# Nanobody changes against a PadR N-terminal domain protein

The target is a transcription regulator PadR N-terminal domain-containing protein from Actinomycetes.

Target sequence: MAGDAESGWVRATLEMAVLAALTDGDRHGYALGQKLAEQGLGAVKGGVLYPVLNRMEADAVVASSWHAGQGGPGRKVYAITEAGWHRLADQRESWGRFTEVMGRFLEETGSEPARGQGGPERGGSEQGGLERGGSEQARVE

Starting nanobody, numbered sequentially: DVQLVESGGGLVQPGGSLRLSCAASESIFSRNSMAWYRQGPGEQRELVAVIGYLGSAAYADSVKGRFTISRDNAKNMVYLLMSNLRPEDTAVYYCNRGRDGPWGQGTQVTVSS

A model of the two together, with the target as the first chain:
């Protein structure tokens, strides 16, 4: 299992992950958990997921409706709203900027200090994570 | 007053392509994410694609891989390139910054069966 740092990152980005998981259809909470696990985000417990869904509903970025159960209790089904789609687009851009900044910072500070000199040499062009596609082509020279 | 103008619709055959355009006033377009919607005959308006100010995009499953949303912030324009069109893509297409109005007149796309 991945370490506690990855678990903390999933919790910090859970709203964005939930919005993404609802872009291809409405889902009840169990199906949301399954979708997130399929994407490699691990098992998100209900005690973590439910408060996030409540906040997202209060923010109107998701909406819920009650569906009667077949032979069991009914279930709450969530749908991404139009505000949610816009929120997701903005969050993807913010995440892209954050990961680019953090990646550069870690690369610069993670260079092995030279014992006896010779400091690490970096290439002139950035080859880091793929830029988001919204601004056509981003190249660094 | 209403400063959302959709254009580029028309009649196409299945498998064809169209490019829709949306001209928006600076106040609507600004730093907002923008989206394309469509409303088919007798149907509710549905979201098709959304694009953030910096170009990050997301798509409804029904159009993913066939449609491409883009924007030109210098010209306050949003575009929808539609490829491999199907009869079920027949609809009036609208652009907006969200569900709150006002809405433009839209542009009719008809894919002949």
């Amino acid at each position: 299992m991945a370490g506690d740092a990855e678990s903390g990152w999933v919790r910090a980005t859970l709203e964005m992950a939930v919005l993404a998981a609802l872009t291809d259809g409405d889902r009840h909470g169990y199906a949301l958990g399954q979708k997130l696990a399929e994407q490699g985000l691990g098992a998100v417990k209900g005690g973590v997921l439910y408060p996030v869904l409540n906040r997202m509903e209060a923010d109107a970025v998701v909406a819920s409706s009650w569906h009667a159960g077949q032979g069991g209790p009914g279930r709450k089904v969530y749908a991404i709203t139009e505000a949610g789609w816009h929120r997701l687009a903005d969050q993807r851009e913010s995440w892209g900027r954050f990961t680019e900044v953090m990646g550069r910072f870690l690369e610069e500070t993670g260079s092995e200090p030279a014992r006896g000199q010779g400091g690490p040499e970096r290439g002139g062009s950035e080859q880091g994570g793929l830029e988001r596609g919204g601004s056509e082509q981003a190249r660094v020279e | 007053d209403v400063q959302l103008v959709e254009s580029g619709g028309g009649l196409v055959q299945p498998g064809g392509s169209l490019r829709l355009s949306c001209a928006a006033s600076e106040s609507i377009f600004s730093r907002n994410s923008m989206a394309w919607y469509r409303q088919g005959p007798g149907e509710q308006r549905e979201l098709v694609a959304v694009i953030g100010y910096l170009g990050s995009a997301a798509y409804a499953d029904s159009v993913k891989g066939r449609f491409t949303i883009s924007r030109d912030n210098a010209k306050n324009m949003v575009y929808l390139l539609m490829s491999n069109l199907r009869p079920e893509d027949t609809a009036v297409y609208y652009c907006n910054r969200g569900r709150d109005g006002p809405w433009g007149q839209g542009t009719q796309v008809t894919v002949s069966s």

Every structure and outcome here comes from computer prediction, not from an assay.

## Leu54 to Glu, Gly98 to Ser

Problem: Leu54 to Glu with Gly98 to Ser: good idea or bad idea for binding?

Solution: Bad idea; predicted binding drops. Leu54, in CDR2, rests against target Glu93 and hydrogen-bonds to it through the backbone, while Gly98, in CDR3, grazes target Glu82 and His86. The candidate has no reliable placement, so contacts cannot explain the drop. The starting design stays.

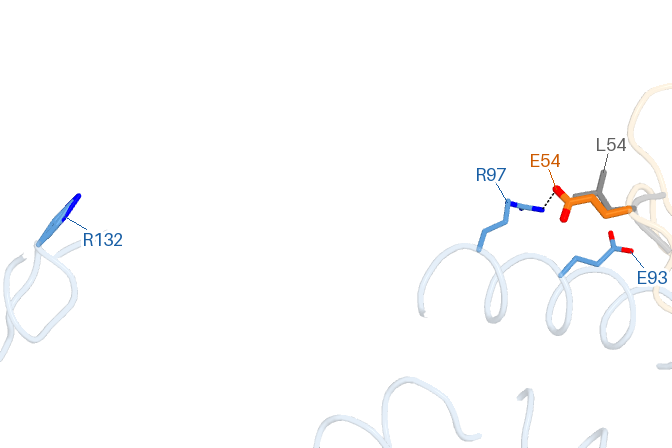
Leu54 to Glu with target Glu93, Arg97 and Arg132; old side chains are gray, new ones orange and target residues blue. In every panel, a dashed line is a polar contact in that particular model; the text goes by what most predictions agree on, which may be fewer bonds.

## Gly98 to Ser, Gly101 to Ser

Problem: Do Gly98 to Ser and Gly101 to Ser do anything to binding?

Solution: Not really, the predicted effect is neutral. Ser98 only brushes target His86, and CDR3 position 101 has no lasting contact either way, although binder Leu47 now meets target Glu82. Small side chains seem tolerated at these margins. Neither change is kept.

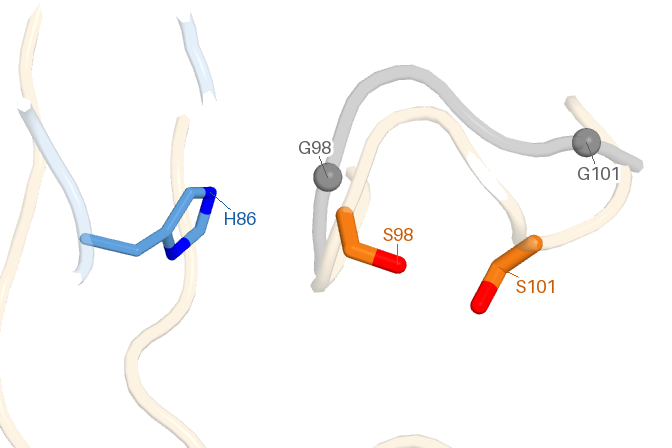
Gly98 to Ser and Gly101 to Ser, with target His86.

## Ala58 to Leu, Gly98 to Ser

Problem: Is the candidate with Ala58 to Leu and Gly98 to Ser a stronger binder than the best design so far?

Solution: Yes, it is predicted to be stronger. Ala58, in CDR2, reaches only target Trp85, whereas leucine also reaches Leu88, Ala89 and Arg92. It plausibly buries more of this largely nonpolar helix face, though it is not tried alone. Ser98 stays marginal, and binder Ser33 loses its backbone hydrogen bond to target His86. Both changes carry forward.

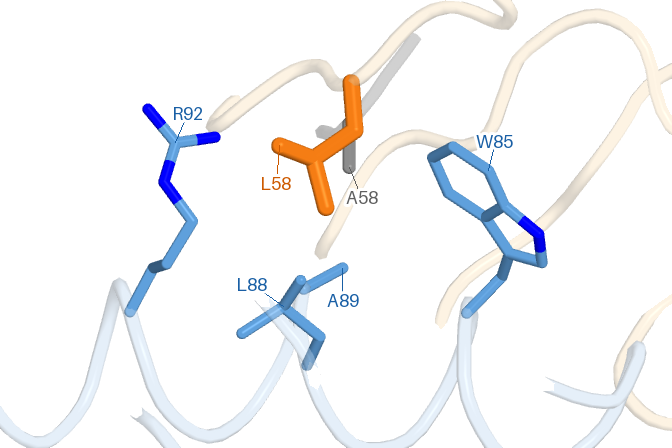
Ala58 to Leu, with target Trp85, Leu88, Ala89 and Arg92.

## Ser33 to Tyr, Gly52 to Asp

Problem: After Ser33 to Tyr and Gly52 to Asp, how well does this nanobody bind?

Solution: Probably far less well than before. Ser33, in CDR1, hydrogen-bonds to target His86, and Gly52, in CDR2, skims target Ala89, Asp90 and Glu93. No dependable complex emerges. Tyrosine may crowd the histidine, or aspartate may be repelled by the two acids. Both are discarded.

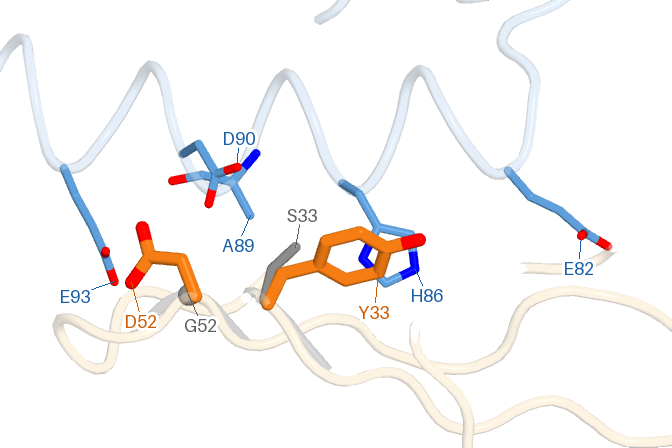
Ser33 to Tyr and Gly52 to Asp, laid onto the earlier pose, with target Glu82, His86, Ala89, Asp90 and Glu93.

## Ser56 to Ile, Asp100 to Tyr

Problem: Ser56 to Ile plus Asp100 to Tyr: good idea or bad?

Solution: Bad idea; predicted binding falls sharply. Ser56, in CDR2, hydrogen-bonds to target Arg92 and, through its backbone, to Glu93. Asp100, in CDR3, has no regular partner. The candidate's position is uncertain, but losing the serine hydroxyl is a possible cause. Neither change stays.

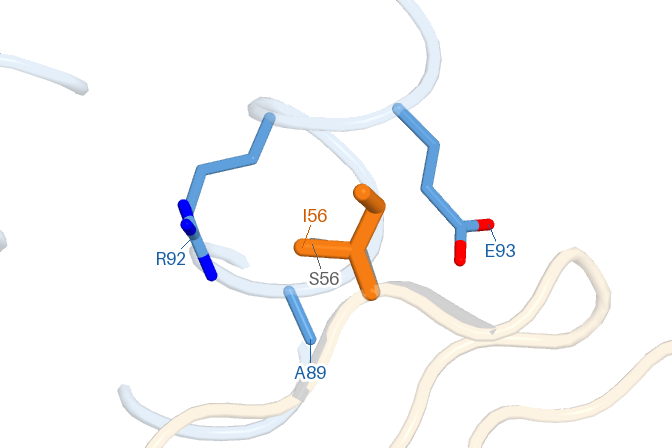
Ser56 to Ile, laid onto the earlier pose, with target Ala89, Arg92 and Glu93.

## Tyr53 to Asn, Gly55 to Val

Problem: Do Tyr53 to Asn and Gly55 to Val affect binding at all?

Solution: Yes, they weaken it in the prediction. Both CDR2 positions keep their backbone hydrogen bonds to target Glu93, so the contacts do not explain the loss. Branched valine might strain a turn that glycine makes easily. The best design so far stands.

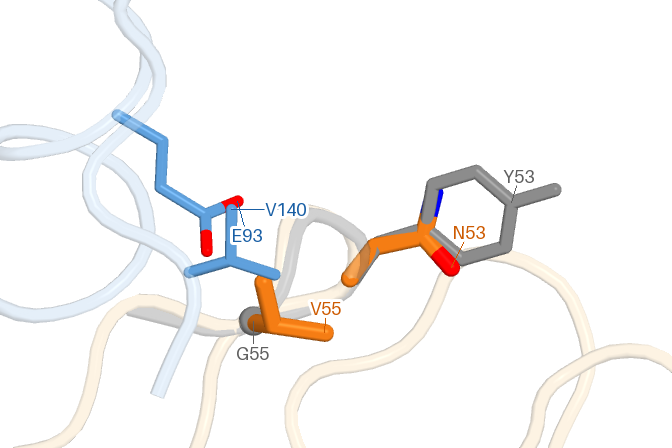
Gly55 to Val and Tyr53 to Asn, with target Glu93 and Val140.

## Gly52 to Asp, Ser56 to Gly

Problem: Does the candidate with Gly52 to Asp and Ser56 to Gly bind more strongly than the best design so far?

Solution: No, it is predicted to be much weaker, with no convincing placement. Aspartate again adds charge where Gly52 lies near target Asp90 and Glu93, and glycine removes the hydroxyl that Ser56 offers target Arg92. Either could be responsible, and both are dropped.

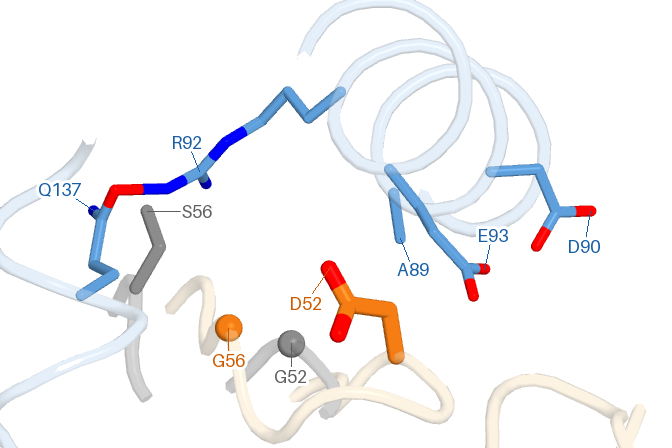
Gly52 to Asp and Ser56 to Gly, with target Ala89, Asp90, Arg92, Glu93 and Gln137.

## Ser33 to Asp, Gly55 to Asp

Problem: How well does the nanobody bind after Ser33 to Asp and Gly55 to Asp?

Solution: Probably much less well, and its position becomes unclear. Ser33's hydrogen bond to target His86 may need a small hydroxyl group. Gly55's backbone binds target Glu93, where an added side chain, especially an acid, may fit poorly. Neither change is retained.

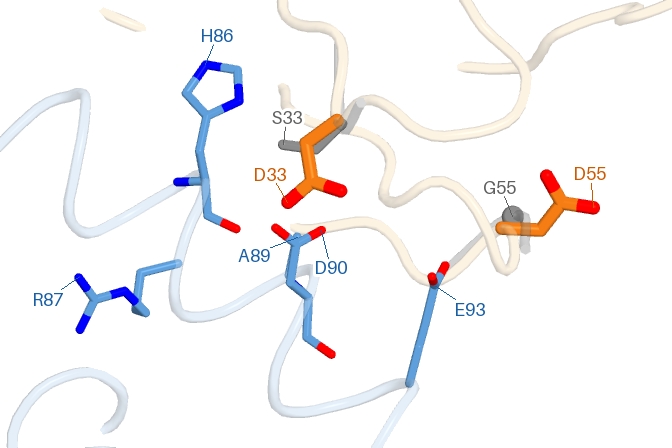
Ser33 to Asp and Gly55 to Asp, laid onto the earlier pose, with target His86, Arg87, Ala89, Asp90 and Glu93.

## Ser33 to Ala, Leu58 to Tyr

Problem: Is Ser33 to Ala with Leu58 to Tyr a good idea or a bad one?

Solution: A bad one; expected binding drops steeply, and no trustworthy complex forms. Alanine lacks the hydroxyl for target His86, while tyrosine may be too large for leucine's place against target Trp85, Leu88, Ala89 and Arg92. Ser33 and Leu58 remain.

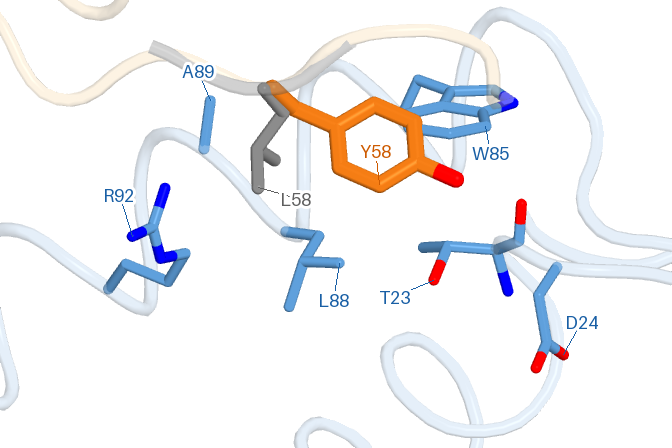
Leu58 to Tyr, laid onto the earlier pose, with target Thr23, Asp24, Trp85, Leu88, Ala89 and Arg92.

## Ala57 to Val, Leu58 to Trp

Problem: Do Ala57 to Val and Leu58 to Trp make any difference to binding?

Solution: Yes, they greatly weaken predicted binding, leaving the placement unresolved. Ala57, in CDR2, holds target Arg92 by a backbone hydrogen bond that valine could disturb. Tryptophan's rigid rings may overfill leucine's spot beside target Trp85. Both are set aside.

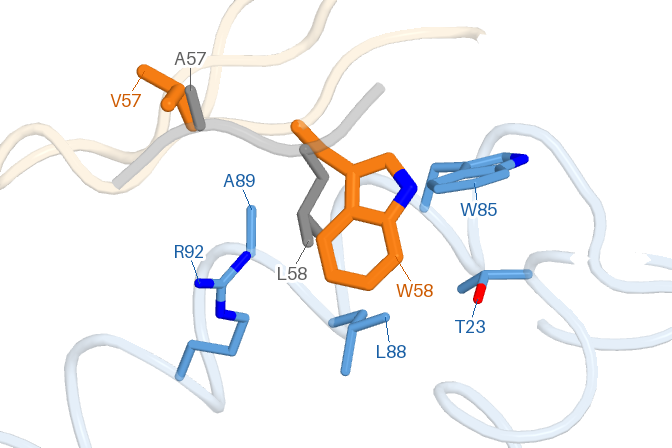
Leu58 to Trp and Ala57 to Val, with target Thr23, Trp85, Leu88, Ala89 and Arg92.

## Leu54 to Phe, Leu58 to Tyr

Problem: Do Leu54 to Phe and Leu58 to Tyr give a stronger binder than the best design so far?

Solution: No, a far weaker one is predicted. Leu54 now lies against target Glu93 and Arg97, and Leu58 covers the patch around target Trp85. With no credible arrangement for the candidate, crowding by either ring is only a guess. Both leucines stay.

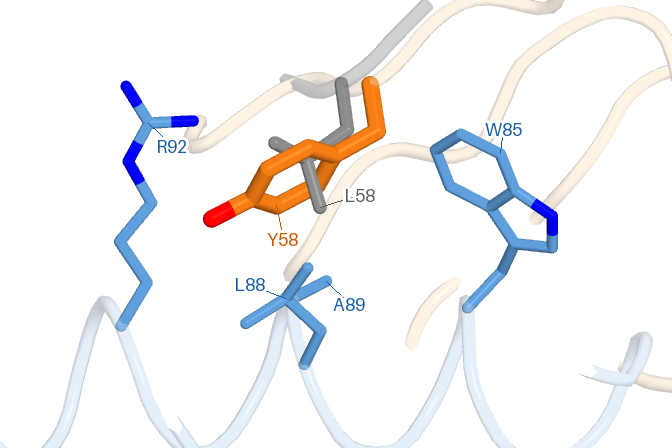
Leu58 to Tyr, with target Trp85, Leu88, Ala89 and Arg92.

## Leu54 to Arg, Leu58 to Tyr

Problem: After Leu54 to Arg and Leu58 to Tyr, how well does it bind?

Solution: Probably far less well, again without a settled placement. Arginine could attract target Glu93 but repel target Arg97. Every candidate with an aromatic at 58 fares poorly, suggesting a size limit, though each carries a second change. This pair is discarded.

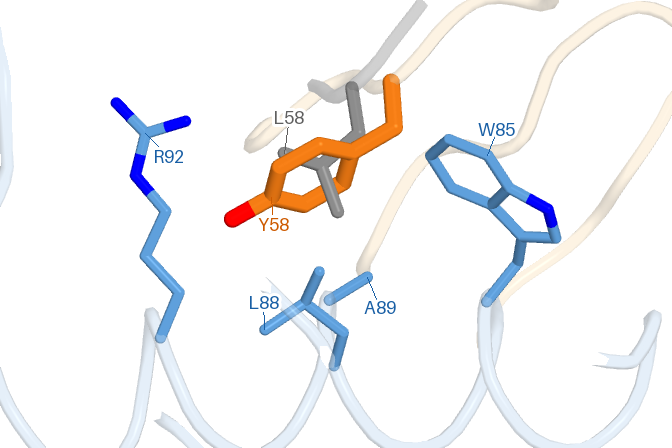
Leu58 to Tyr, with target Trp85, Leu88, Ala89 and Arg92.

## Arg99 to Ser, Gly101 to Ser

Problem: Arg99 to Ser with Gly101 to Ser: good idea or bad idea?

Solution: Good idea; predicted affinity rises. Arg99, in CDR3, forms a salt bridge with target Glu82 in the starting design but hardly meets it in the best design so far. Ser99 sits against Glu82 and hydrogen-bonds to it, perhaps because a short residue settles closer. Ser101 remains out of steady contact, but the two effects cannot be separated. Both carry forward.

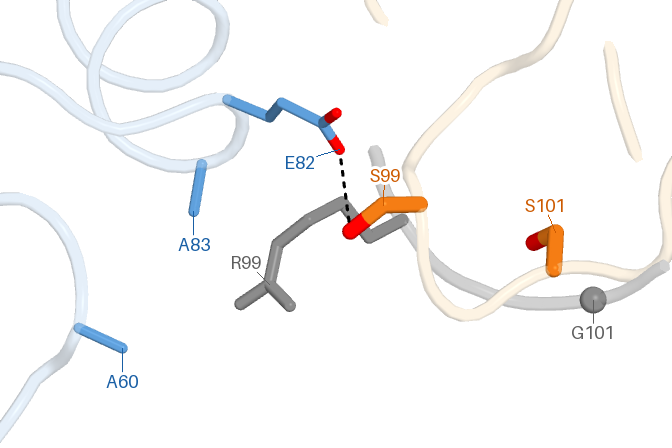
Arg99 to Ser and Gly101 to Ser, with target Ala60, Glu82 and Ala83.

## Leu54 to Glu, Asp100 to Tyr

Problem: Do Leu54 to Glu and Asp100 to Tyr do anything to binding?

Solution: Yes, they strengthen it in the model. Glu54 keeps leucine's contacts and adds a salt bridge to target Arg97, which may outweigh the nearby like charge of target Glu93. Tyr100, like Asp100, finds no steady partner. Binder Ser98 now rests on target His86, while the binder's own Arg97 loses its backbone hydrogen bond to that histidine. Each change appeared earlier in a candidate predicted to be weaker, so context seems to matter. Both are kept.

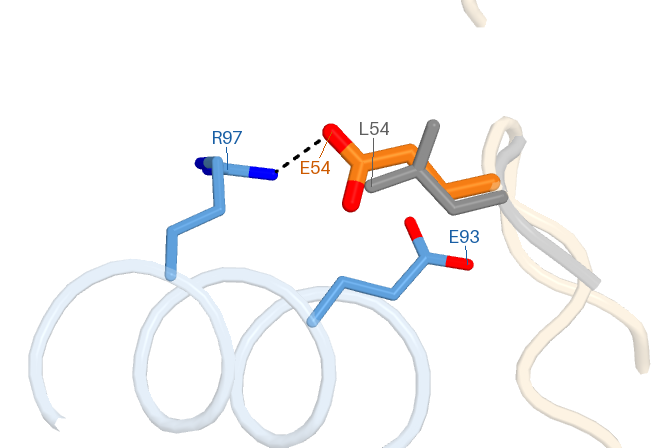
Leu54 to Glu, with target Glu93 and Arg97.

## Glu54 to Asp, Gly55 to Asp

Problem: Is the candidate with Glu54 to Asp and Gly55 to Asp stronger than the best design so far?

Solution: No, predicted binding is much weaker, and the placement is unreliable. The shorter Asp54 may not reach target Arg97, and Asp55 adds another acid where the loop's backbone holds target Glu93. Neither change is kept.

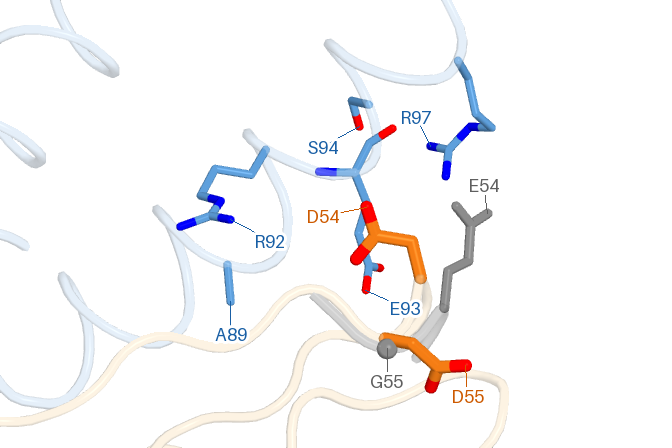
Glu54 to Asp and Gly55 to Asp, laid onto the earlier pose, with target Ala89, Arg92, Glu93, Ser94 and Arg97.

## The resulting design

The best design overall carries Leu54 to Glu, Ala58 to Leu, Gly98 to Ser, Arg99 to Ser, Asp100 to Tyr and Gly101 to Ser. It is predicted to bind far better than the start, with a confidently modelled interface.

Final sequence: DVQLVESGGGLVQPGGSLRLSCAASESIFSRNSMAWYRQGPGEQRELVAVIGYEGSALYADSVKGRFTISRDNAKNMVYLLMSNLRPEDTAVYYCNRSSYSPWGQGTQVTVSS

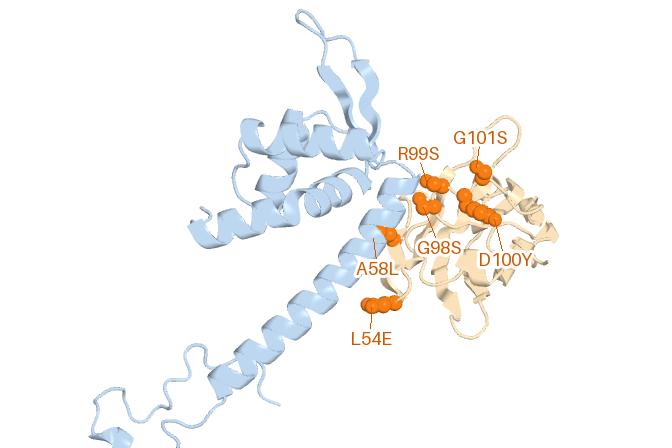
The whole final complex, with the target pale blue, the binder pale orange and the changed side chains as orange spheres.

## What this target wants

The predictions favor a binder that covers the target's helical face from Glu82 to Arg97. At the center, they favor medium-sized nonpolar side chains: binder Leu47, Val50 and Leu58 gather around target Trp85, with Leu58 extending to Leu88, Ala89 and Arg92.

The flanks call for polar partners. The backbone of binder residues 53 to 56 holds target Glu93, binder Ser56 hydrogen-bonds to target Arg92, and binder Glu54 pairs with target Arg97. At the other end, binder Ser33 and framework Tyr37 hydrogen-bond to target His86, while Tyr37 and the backbone of binder Ser99 bond to target Glu82. Positions 100 and 101 have no steady target contact.

The predictions disfavor aromatics at binder position 58, aspartate at 52, and replacing Ser33, Gly55 or Ser56. Because the changes all come in pairs, these cautions rest on recurring patterns and not on isolated effects.